# Antibody Fv against an Xcc1710-like domain-containing protein

The target is an Xcc1710-like domain-containing protein from Pseudomonadota.

Target sequence: MDITEDIADAKFMITGYKSDCVLINHEPHHKSVIVSPDTLISPWEVTDISQLSETTLASILDNHPENGLPEIVIMGTGETLILPEPKIIALFAQHQIGLETMNTSAACRTYGILVAEGRKATAAIIF

Starting Fv, with heavy (HC) and light (LC) chains each numbered sequentially: VH: EVKLHQSGAELVNPGASVKISCKAPGYKSGNPKMEWVKQRPGHGLEWIGEIDTEKGTTNYNEKFKDKATFTADTSSNTAYMQLSSLTSDDSAVYYCAKDAIVYWGQGTTVTVSS VL: DIELTQSPSSMYASLGERVTITCKASQDISEYLNWFQQKPGKSPKTLIYHADLLKDGVPSRFSGSGSGQDYSLIISSLEFEDMGIYYCLQLYEFPYTFGGGTKLELK

Backbone model:
């Protein structure tokens, strides 16, 4: 029995992905997104991992009254893994937020698993 | 899975109005749009329009803009479609749909007596 | 308005047969196309969304393909429960429009 089936009250689910888009609640998003169970930022202005900064990550790193900080951020970097600069890795560590970077297909799948388990996960998908 | 529940069948006189409801009980989708579709034998399926149930903004198929009116009650997560000045051409099954028309209601049959 | 032309309008097929239904759009719709099935007296059931993505709970014998103006629904091995009418739907621009349907009957 899948216990999470009836608890999946997330407003935003990743329902599919393609090389040029991610599908959230069955709708395609062709630009970068930040998605969590309770919030969606589409479009997200980041189009390349080199653009990551405190400013472009503010929507993730700022504490929100309704949903707090995520436990973990899953970052999808396209068809292949591209690692962020060490200063970005350190920034997430300073906020006590886990960061996992992977290709986009893996990111979408990992987000789905974490949400189904009830984890406080955020996906950041760069296009 | 989103389950959409529509109000029951209607038998109405020509010239009257009818109001069909569509509710997704206990579930709040992050996609606020509700779509409405008409199906009549011999005429296929036709998109009537949509309402953003959070903002109240609407988009109507021009064919139906003088026939259909969309409203929503955000507190009950219910969308409504009112059909006015009914004629026999309005006899059909009407569906609501959500999430880019991936989820469909069970349909509401409207029969206009002549 | 974008017209969707389905082919064939009806067909007979045998159990286990590979079935292909096509939908041609009057212009490029950039994969904004859904496929759904409807059985008599029942509401539509979505099979495929955004051209080729299988909706959760739909059997894996169903698949979609295509791009631009030309799209296909494929049933790899026909089952009894697959009888019904199949429709395509474009969500590229308003008004959203439907194909005329393909009736699939057991041979």
């Amino acid at each position: 029995m899948d216990i999470t089936e009836d608890i999946a009250d997330a407003k935003f689910m990743i329902t599919g992905y393609k090389s040029d888009c991610v599908l959230i609640n069955h709708e395609p998003h062709h630009k970068s997104v930040i998605v969590s169970p309770d919030t969606l930022i589409s479009p997200w202005e980041v189009t390349d991992i080199s653009q990551l900064s405190e400013t472009t990550l503010a929507s993730i790193l700022d504490n929100h009254p309704e949903n707090g900080l995520p436990e973990i951020v899953i970052m999808g970097t396209g068809e292949t893994l591209i690692l962020p600069e060490p200063k970005i890795i350190a920034l997430f560590a300073q906020h006590q937020i886990g960061l996992e970077t992977m290709n986009t297909s893996a990111a979408c799948r990992t987000y789905g698993i974490l949400v189904a388990e009830g984890r406080k996960a955020t996906a950041a998908i760069i296009f | 899975e989103v389950k959409l529940h529509q109000s029951g069948a209607e038998l109405v006189n020509p010239g009257a109005s009818v109001k069909i409801s569509c509710k997704a009980p206990g579930y709040k989708s992050g996609n606020p749009k509700m779509e409405w579709v008409k199906q009549r034998p011999g005429h296929g399926l036709e998109w009537i329009g949509e309402i953003d149930t959070e903002k109240g903004t609407t988009n109507y198929n021009e064919k139906f803009k003088d026939k259909a009116t969309f409203t929503a009650d955000t507190s009950s997560n219910t969308a409504y479609m009112q059909l006015s000045s009914l004629t026999s051409d309005d006899s059909a099954v009407y569906y609501c749909a959500k999430d880019a028309i991936v989820y469909w209601g069970q349909g509401t049959t409207v029969t206009v007596s002549s | 308005d974008i017209e969707l032309t389905q082919s064939p309008s009806s067909m007979y097929a045998s159990l286990g047969e590979r079935v292909t239904i096509t939908c041609k759009a009057s212009q490029d719709i950039s994969e904004y196309l859904n496929w759904f099935q409807q059985k008599p007296g029942k509401s539509p059931k979505t099979l495929i969304y955004h051209a080729d993505l299988l909706k959760d709970g739909v059997p894996s014998r169903f698949s979609g393909s295509g791009s631009g103006q030309d799209y296909s629904l494929i049933i790899s091995s026909l089952e009894f429960e697959d009888m019904g009418i199949y429709y395509c739907l474009q969500l590229y621009e308003f008004p959203y429009t439907f194909g005329g349907g393909t009736k699939l009957e057991l041979k």

All structures and outcomes here come from computed predictions, not measurements.

## Round 1: HC G30D/N31P

In CDR-H1, HC Gly30 makes a backbone-to-backbone hydrogen bond with target Lys11, and HC Asn31 hydrogen-bonds to target Glu27. The predicted consequence of G30D/N31P is weakened binding, so the parent sequence stays.

HC Asp30 only grazes target Lys11, and HC Pro31 has no steady partner. Proline cannot donate a hydrogen bond, and both mutations restrict the backbone, which may explain the loss of the two bonds.

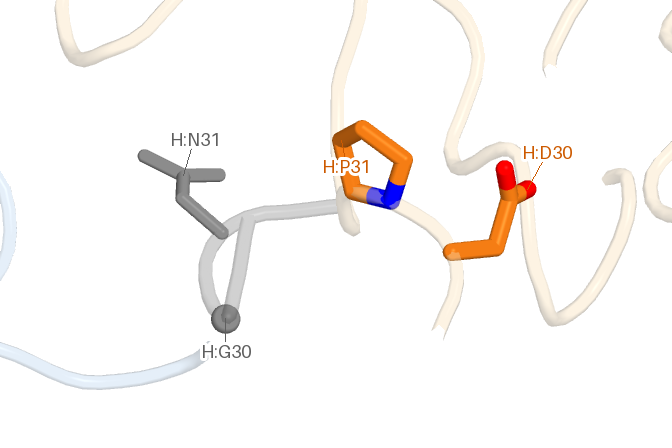
HC G30D/N31P with the old binder overlaid on the new pose, old side chains gray and new ones orange; target residues, blue in close-ups, are too distant to appear. Here and below, any dashes link polar atoms that lie close in one sampled model; the description keeps to bonds found in a majority of the models.

## Round 2: LC Y32L/Y49F

LC Tyr32 in CDR-L1 rests on target Pro28 and His30. Framework residue LC Tyr49 packs against target Thr15, Leu23 and His26, and hydrogen-bonds to both the backbone and side chain of Thr15. Modelled binding after Y32L/Y49F is far worse than that of the parent sequence.

LC Leu32 reaches only target Pro28. LC Phe49 keeps the packing but, lacking a hydroxyl, loses both hydrogen bonds. A new bond from LC His50 to target Lys18 apparently cannot offset these losses.

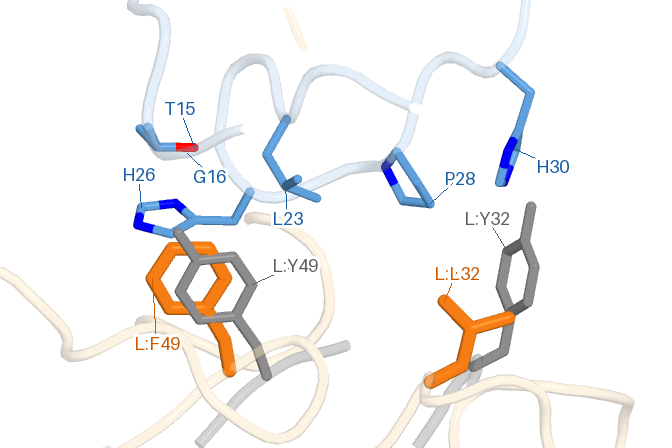
LC Y32L/Y49F with target Thr15, Leu23, His26, Pro28 and His30.

## Round 3: HC G30E/LC E31G

HC Gly30 bonds to the backbone of target Lys11, while LC Glu31 in CDR-L1 forms a salt bridge with target Lys18. In short, the prediction for this pair is worse binding.

HC Glu30 merely brushes target Lys11 and Asn25, and LC Gly31 makes no lasting contact. The design probably pays for giving up a backbone bond and a charge pair together.

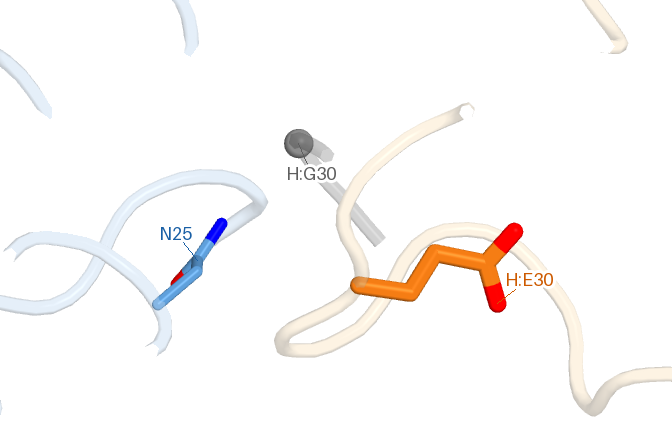
HC G30E near target Asn25, with the old binder overlaid on the new pose.

## Round 4: HC A100G/LC Y49G

HC Ala100 in CDR-H3 lightly touches target His26 and Glu27. LC Tyr49 bonds to target Thr15 and lies against Leu23 and His26. With these two mutations, predicted affinity falls sharply.

The variant has no reliable pose from which to read contacts. Removing the tyrosine plausibly leaves a cavity, and two glycines may loosen the backbone.

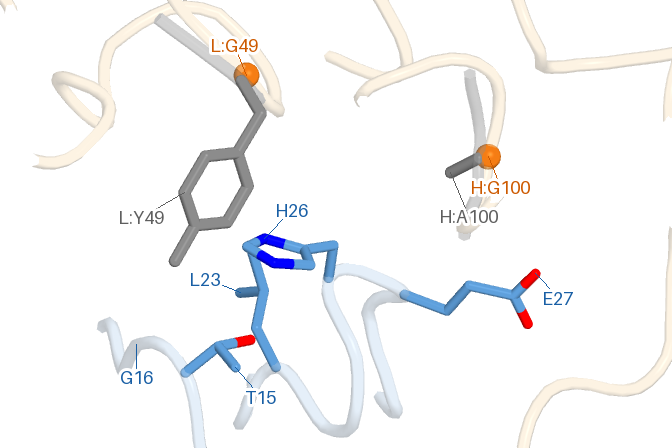
HC A100G/LC Y49G with target Thr15, Leu23, His26 and Glu27.

## Round 5: HC Y103N/LC D52Y

HC Tyr103 in CDR-H3 packs against target His26, and LC Asp52 in CDR-L2 pairs with target Lys18. With Y103N/D52Y, computed binding comes out much weaker than for the parent sequence.

The binder cannot be placed with confidence. Losing an aromatic ring beside the histidine or a negative charge beside the lysine could each be responsible.

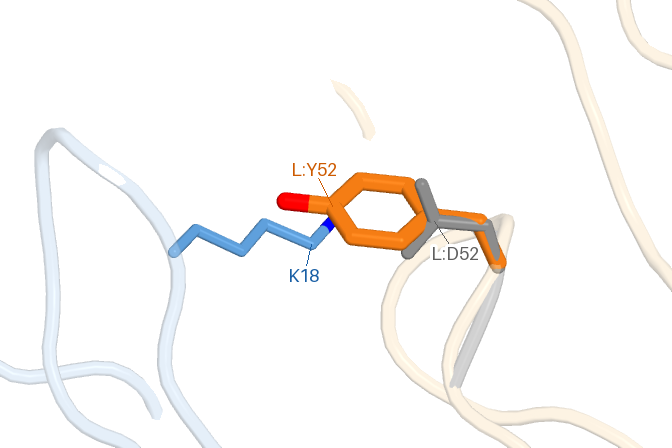
LC D52Y and target Lys18, with the variant overlaid on the earlier design's pose.

## Round 6: HC G30S/LC Y49K

These mutations replace HC Gly30, the backbone partner of target Lys11, and LC Tyr49, which covers target Thr15, Leu23 and His26. Compared with the parent sequence, G30S/Y49K is predicted to reduce affinity greatly.

No dependable pose emerges. A flexible, charged lysine is probably a poor substitute for a ring on this partly hydrophobic patch, though the serine may contribute too.

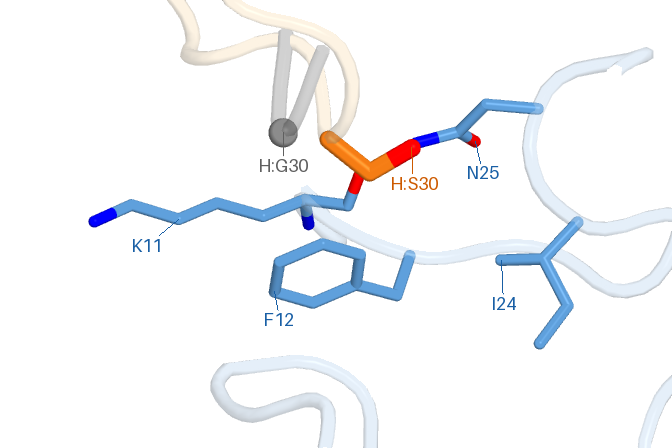
HC G30S with target Lys11, Phe12, Ile24 and Asn25, the variant overlaid on the earlier design's pose.

## Round 7: HC A100V/LC K55E

HC Ala100 only skims target His26 and Glu27, and LC Lys55 in CDR-L2 has no steady target contact. The predicted consequence is strengthened binding, and A100V/K55E joins the parent sequence.

HC Val100 packs against target Glu27. LC Glu55 and the unchanged HC Asp99 now both touch and hydrogen-bond to target His26. Valine likely fills spare room, while a carboxylate suits a histidine ring's NH better than lysine does. Their separate contributions are unknown.

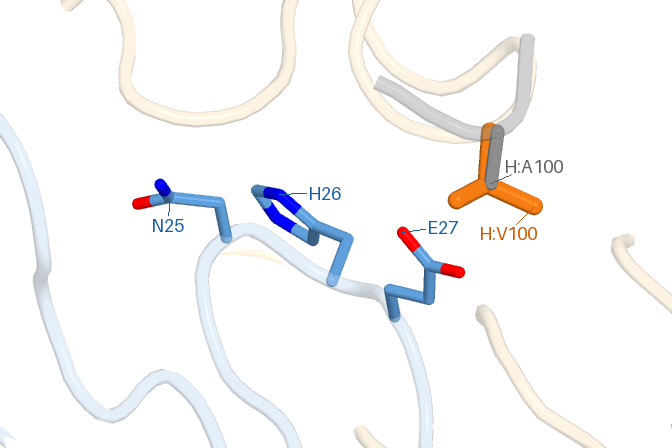
HC A100V with target Asn25, His26 and Glu27.

## Round 8: HC T53I/V100P

HC Thr53 in CDR-H2 makes no stable target contact, and HC Val100 leans on target Glu27. Expected binding after T53I/V100P is on par with that of the parent sequence, which is retained.

HC Ile53 also stays clear of the target, and HC Pro100 preserves the packing on target Glu27. Either compact nonpolar side chain seems adequate at HC position 100.

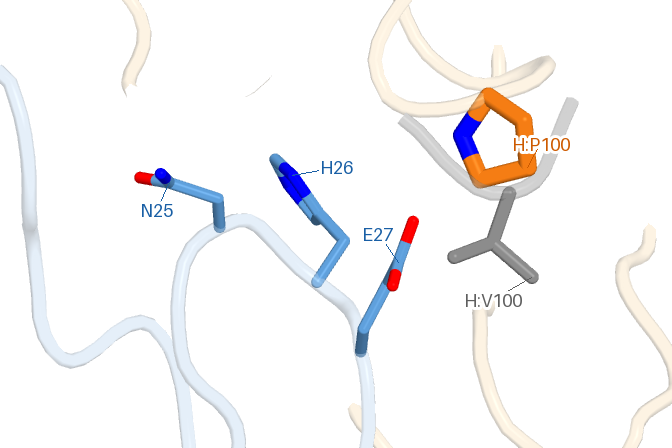
HC V100P with target Asn25, His26 and Glu27.

## Round 9: HC G30Y/LC Y49T

HC Gly30 holds the backbone of target Lys11, and LC Tyr49 spans target Thr15, Leu23 and His26. The computed verdict on G30Y/Y49T is worse binding.

HC Tyr30 packs against target Lys11 and makes a backbone hydrogen bond to Asn25. LC Thr49 scarcely reaches target His26, and LC His50 loses its packing on target Pro28. The new heavy-chain contacts may cushion the loss of the LC ring, since this drop is milder than in earlier rounds that replace it.

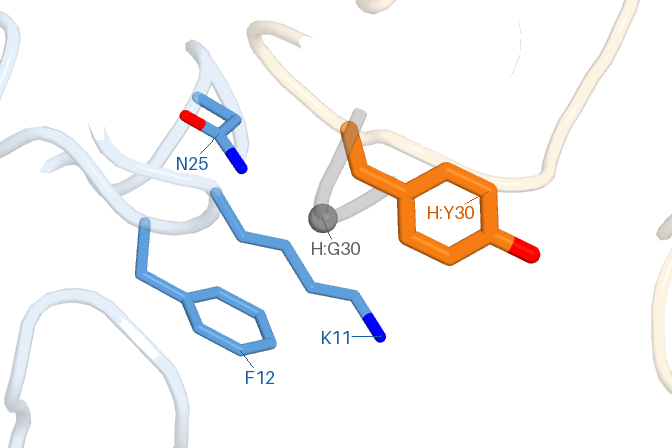
HC G30Y with target Lys11, Phe12 and Asn25.

## Round 10: HC G30D/V102N

HC Gly30 bonds to target Lys11, and HC Val102 in CDR-H3 sits against target His26. When the binder takes on G30D/V102N, its modelled affinity falls steeply.

HC Asp30 touches target Lys11 without the backbone bond, HC Asn102 still meets target His26, and LC Tyr49 stops packing on target Thr15. A polar amide may fit poorly where valine sat, but the contacts do not fully explain so large a drop.

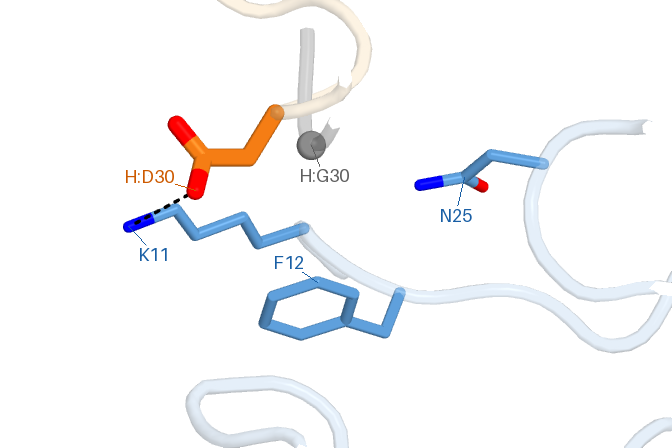
HC G30D with target Lys11, Phe12 and Asn25.

## Round 11: HC V102L/LC Y49F

HC Val102 and LC Tyr49 both press on target His26, and the tyrosine also packs on target Leu23 and bonds to Thr15. With V102L/Y49F, predicted binding comes out far weaker than for the parent sequence.

The pose is too uncertain to interpret. This second poor result with Y49F suggests that the hydroxyl matters, although leucine could also crowd the histidine.

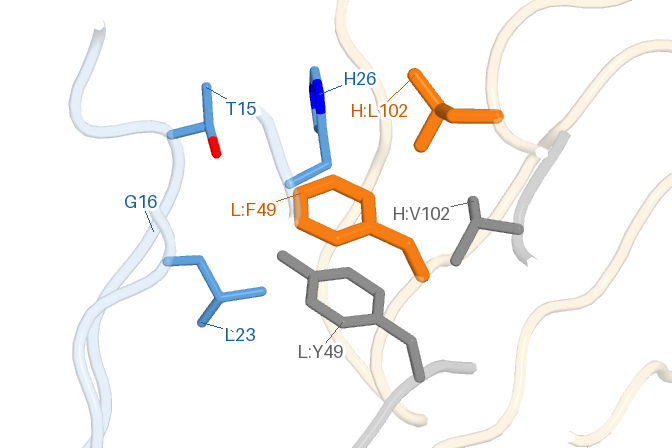
HC V102L/LC Y49F with target Thr15, Gly16, Leu23 and His26.

## Round 12: HC D99N/LC E55L

HC Asp99 in CDR-H3 and LC Glu55 each touch and hydrogen-bond to target His26, and the aspartate also contacts target Asn25. Relative to the parent sequence, D99N/E55L is predicted to reduce affinity severely.

No credible pose is found. Both carboxylates disappear at once, which suggests that the histidine favors at least one acidic partner.

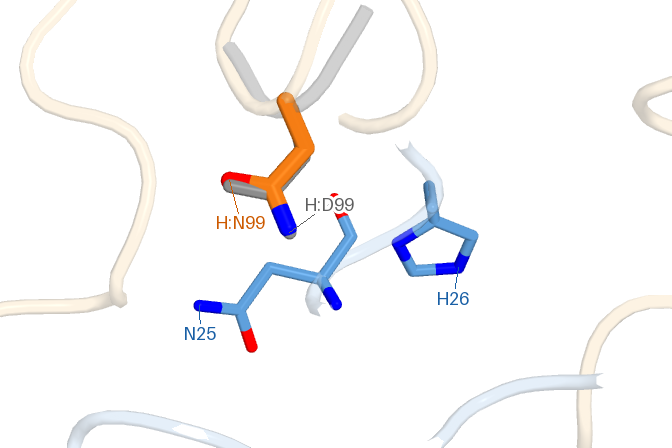
HC D99N with target Asn25 and His26, the variant overlaid on the earlier design's pose.

## Round 13: HC K28R/D99E

HC Lys28 in CDR-H1 grazes target Asp9 and Lys11. HC Asp99 packs on target Asn25 and His26 and bonds to the latter. The modelled consequence of K28R/D99E is strengthened binding, and both mutations enter the parent sequence.

HC Arg28 lies against target Met13, and HC Glu99 keeps the aspartate's contacts. HC Asn31 gains a bond to the backbone of target Asn25, and HC Val100 now touches target His26. In exchange, LC Tyr49 loses its packing and side-chain bond with target Thr15, and LC Glu55 no longer packs on target His26. The longer side chains may seat the heavy chain better, but neither is tested alone.

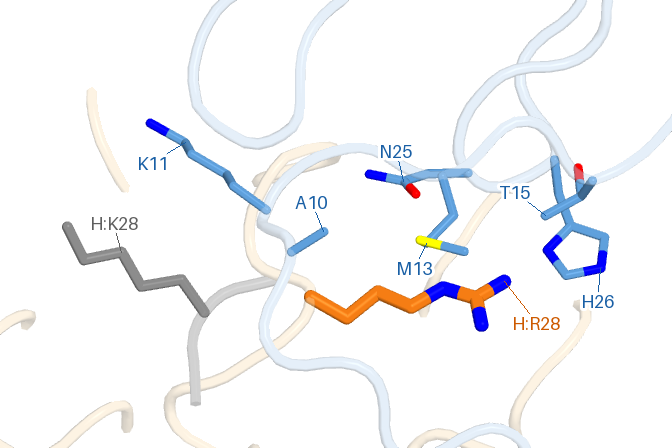
HC K28R with target Ala10, Lys11, Met13 and Thr15, the old binder overlaid on the new pose.

## Round 14: HC S29G/LC D52E

HC Ser29 in CDR-H1 is in faint contact with target Lys11, and LC Asp52 forms a salt bridge with target Lys18. Computed binding after S29G/D52E is worse than that of the parent sequence, so neither mutation is kept.

HC Gly29 still grazes target Lys11, and LC Glu52 keeps the salt bridge while adding packing on target Lys18. HC Arg28 gains contact with target Asp9, but HC Asn31 loses its bond to target Asn25. A looser CDR-H1 is one possible cause, though the contacts give no clear answer.

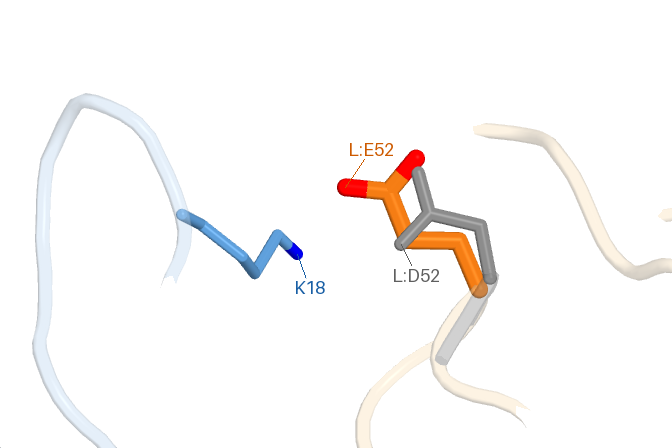
LC D52E with target Lys18.

## Final design: HC K28R/D99E/A100V/LC K55E

The best design combines rounds 7 and 13. It is predicted to bind far better than the starting Fv, with moderate confidence in the interface.

Final sequence: VH: EVKLHQSGAELVNPGASVKISCKAPGYRSGNPKMEWVKQRPGHGLEWIGEIDTEKGTTNYNEKFKDKATFTADTSSNTAYMQLSSLTSDDSAVYYCAKEVIVYWGQGTTVTVSS VL: DIELTQSPSSMYASLGERVTITCKASQDISEYLNWFQQKPGKSPKTLIYHADLLEDGVPSRFSGSGSGQDYSLIISSLEFEDMGIYYCLQLYEFPYTFGGGTKLELK

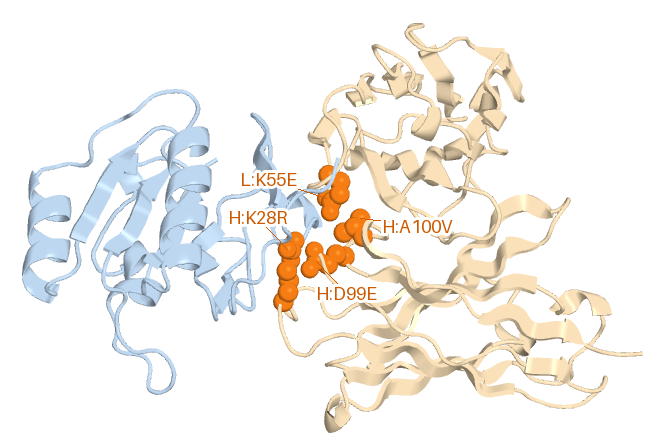
The whole final complex, with the target pale blue, the binder pale orange and side chains that differ from the start as orange spheres.

## What the predictions favor

Because mutations come in pairs, preferences at single positions are inferences. Target His26 is the hub, and the predictions favor surrounding it with acids at HC 99 and LC 55, valine at HC 102 and tyrosine at HC 103. Valine or proline at HC 100 covers neighboring target Glu27.

On the target's strands, LC Tyr49 supplies a ring for Leu23 and His26 and a hydroxyl for the Thr15 backbone. Target Lys18 favors the acids LC Glu31 and Asp52, with LC His50 and Leu53 packing alongside. LC Tyr32 meets target Pro28 and His30.

Around target Lys11, the favored arrangement is HC Gly30 for the backbone bond and HC Glu54 for a salt bridge, with HC Arg28 on target Met13 and HC Asn31 bonded to target Asn25.

The predictions argue against replacing HC Gly30, HC Val102 or LC Tyr49, even conservatively, and against removing the acids that face target His26 and Lys18.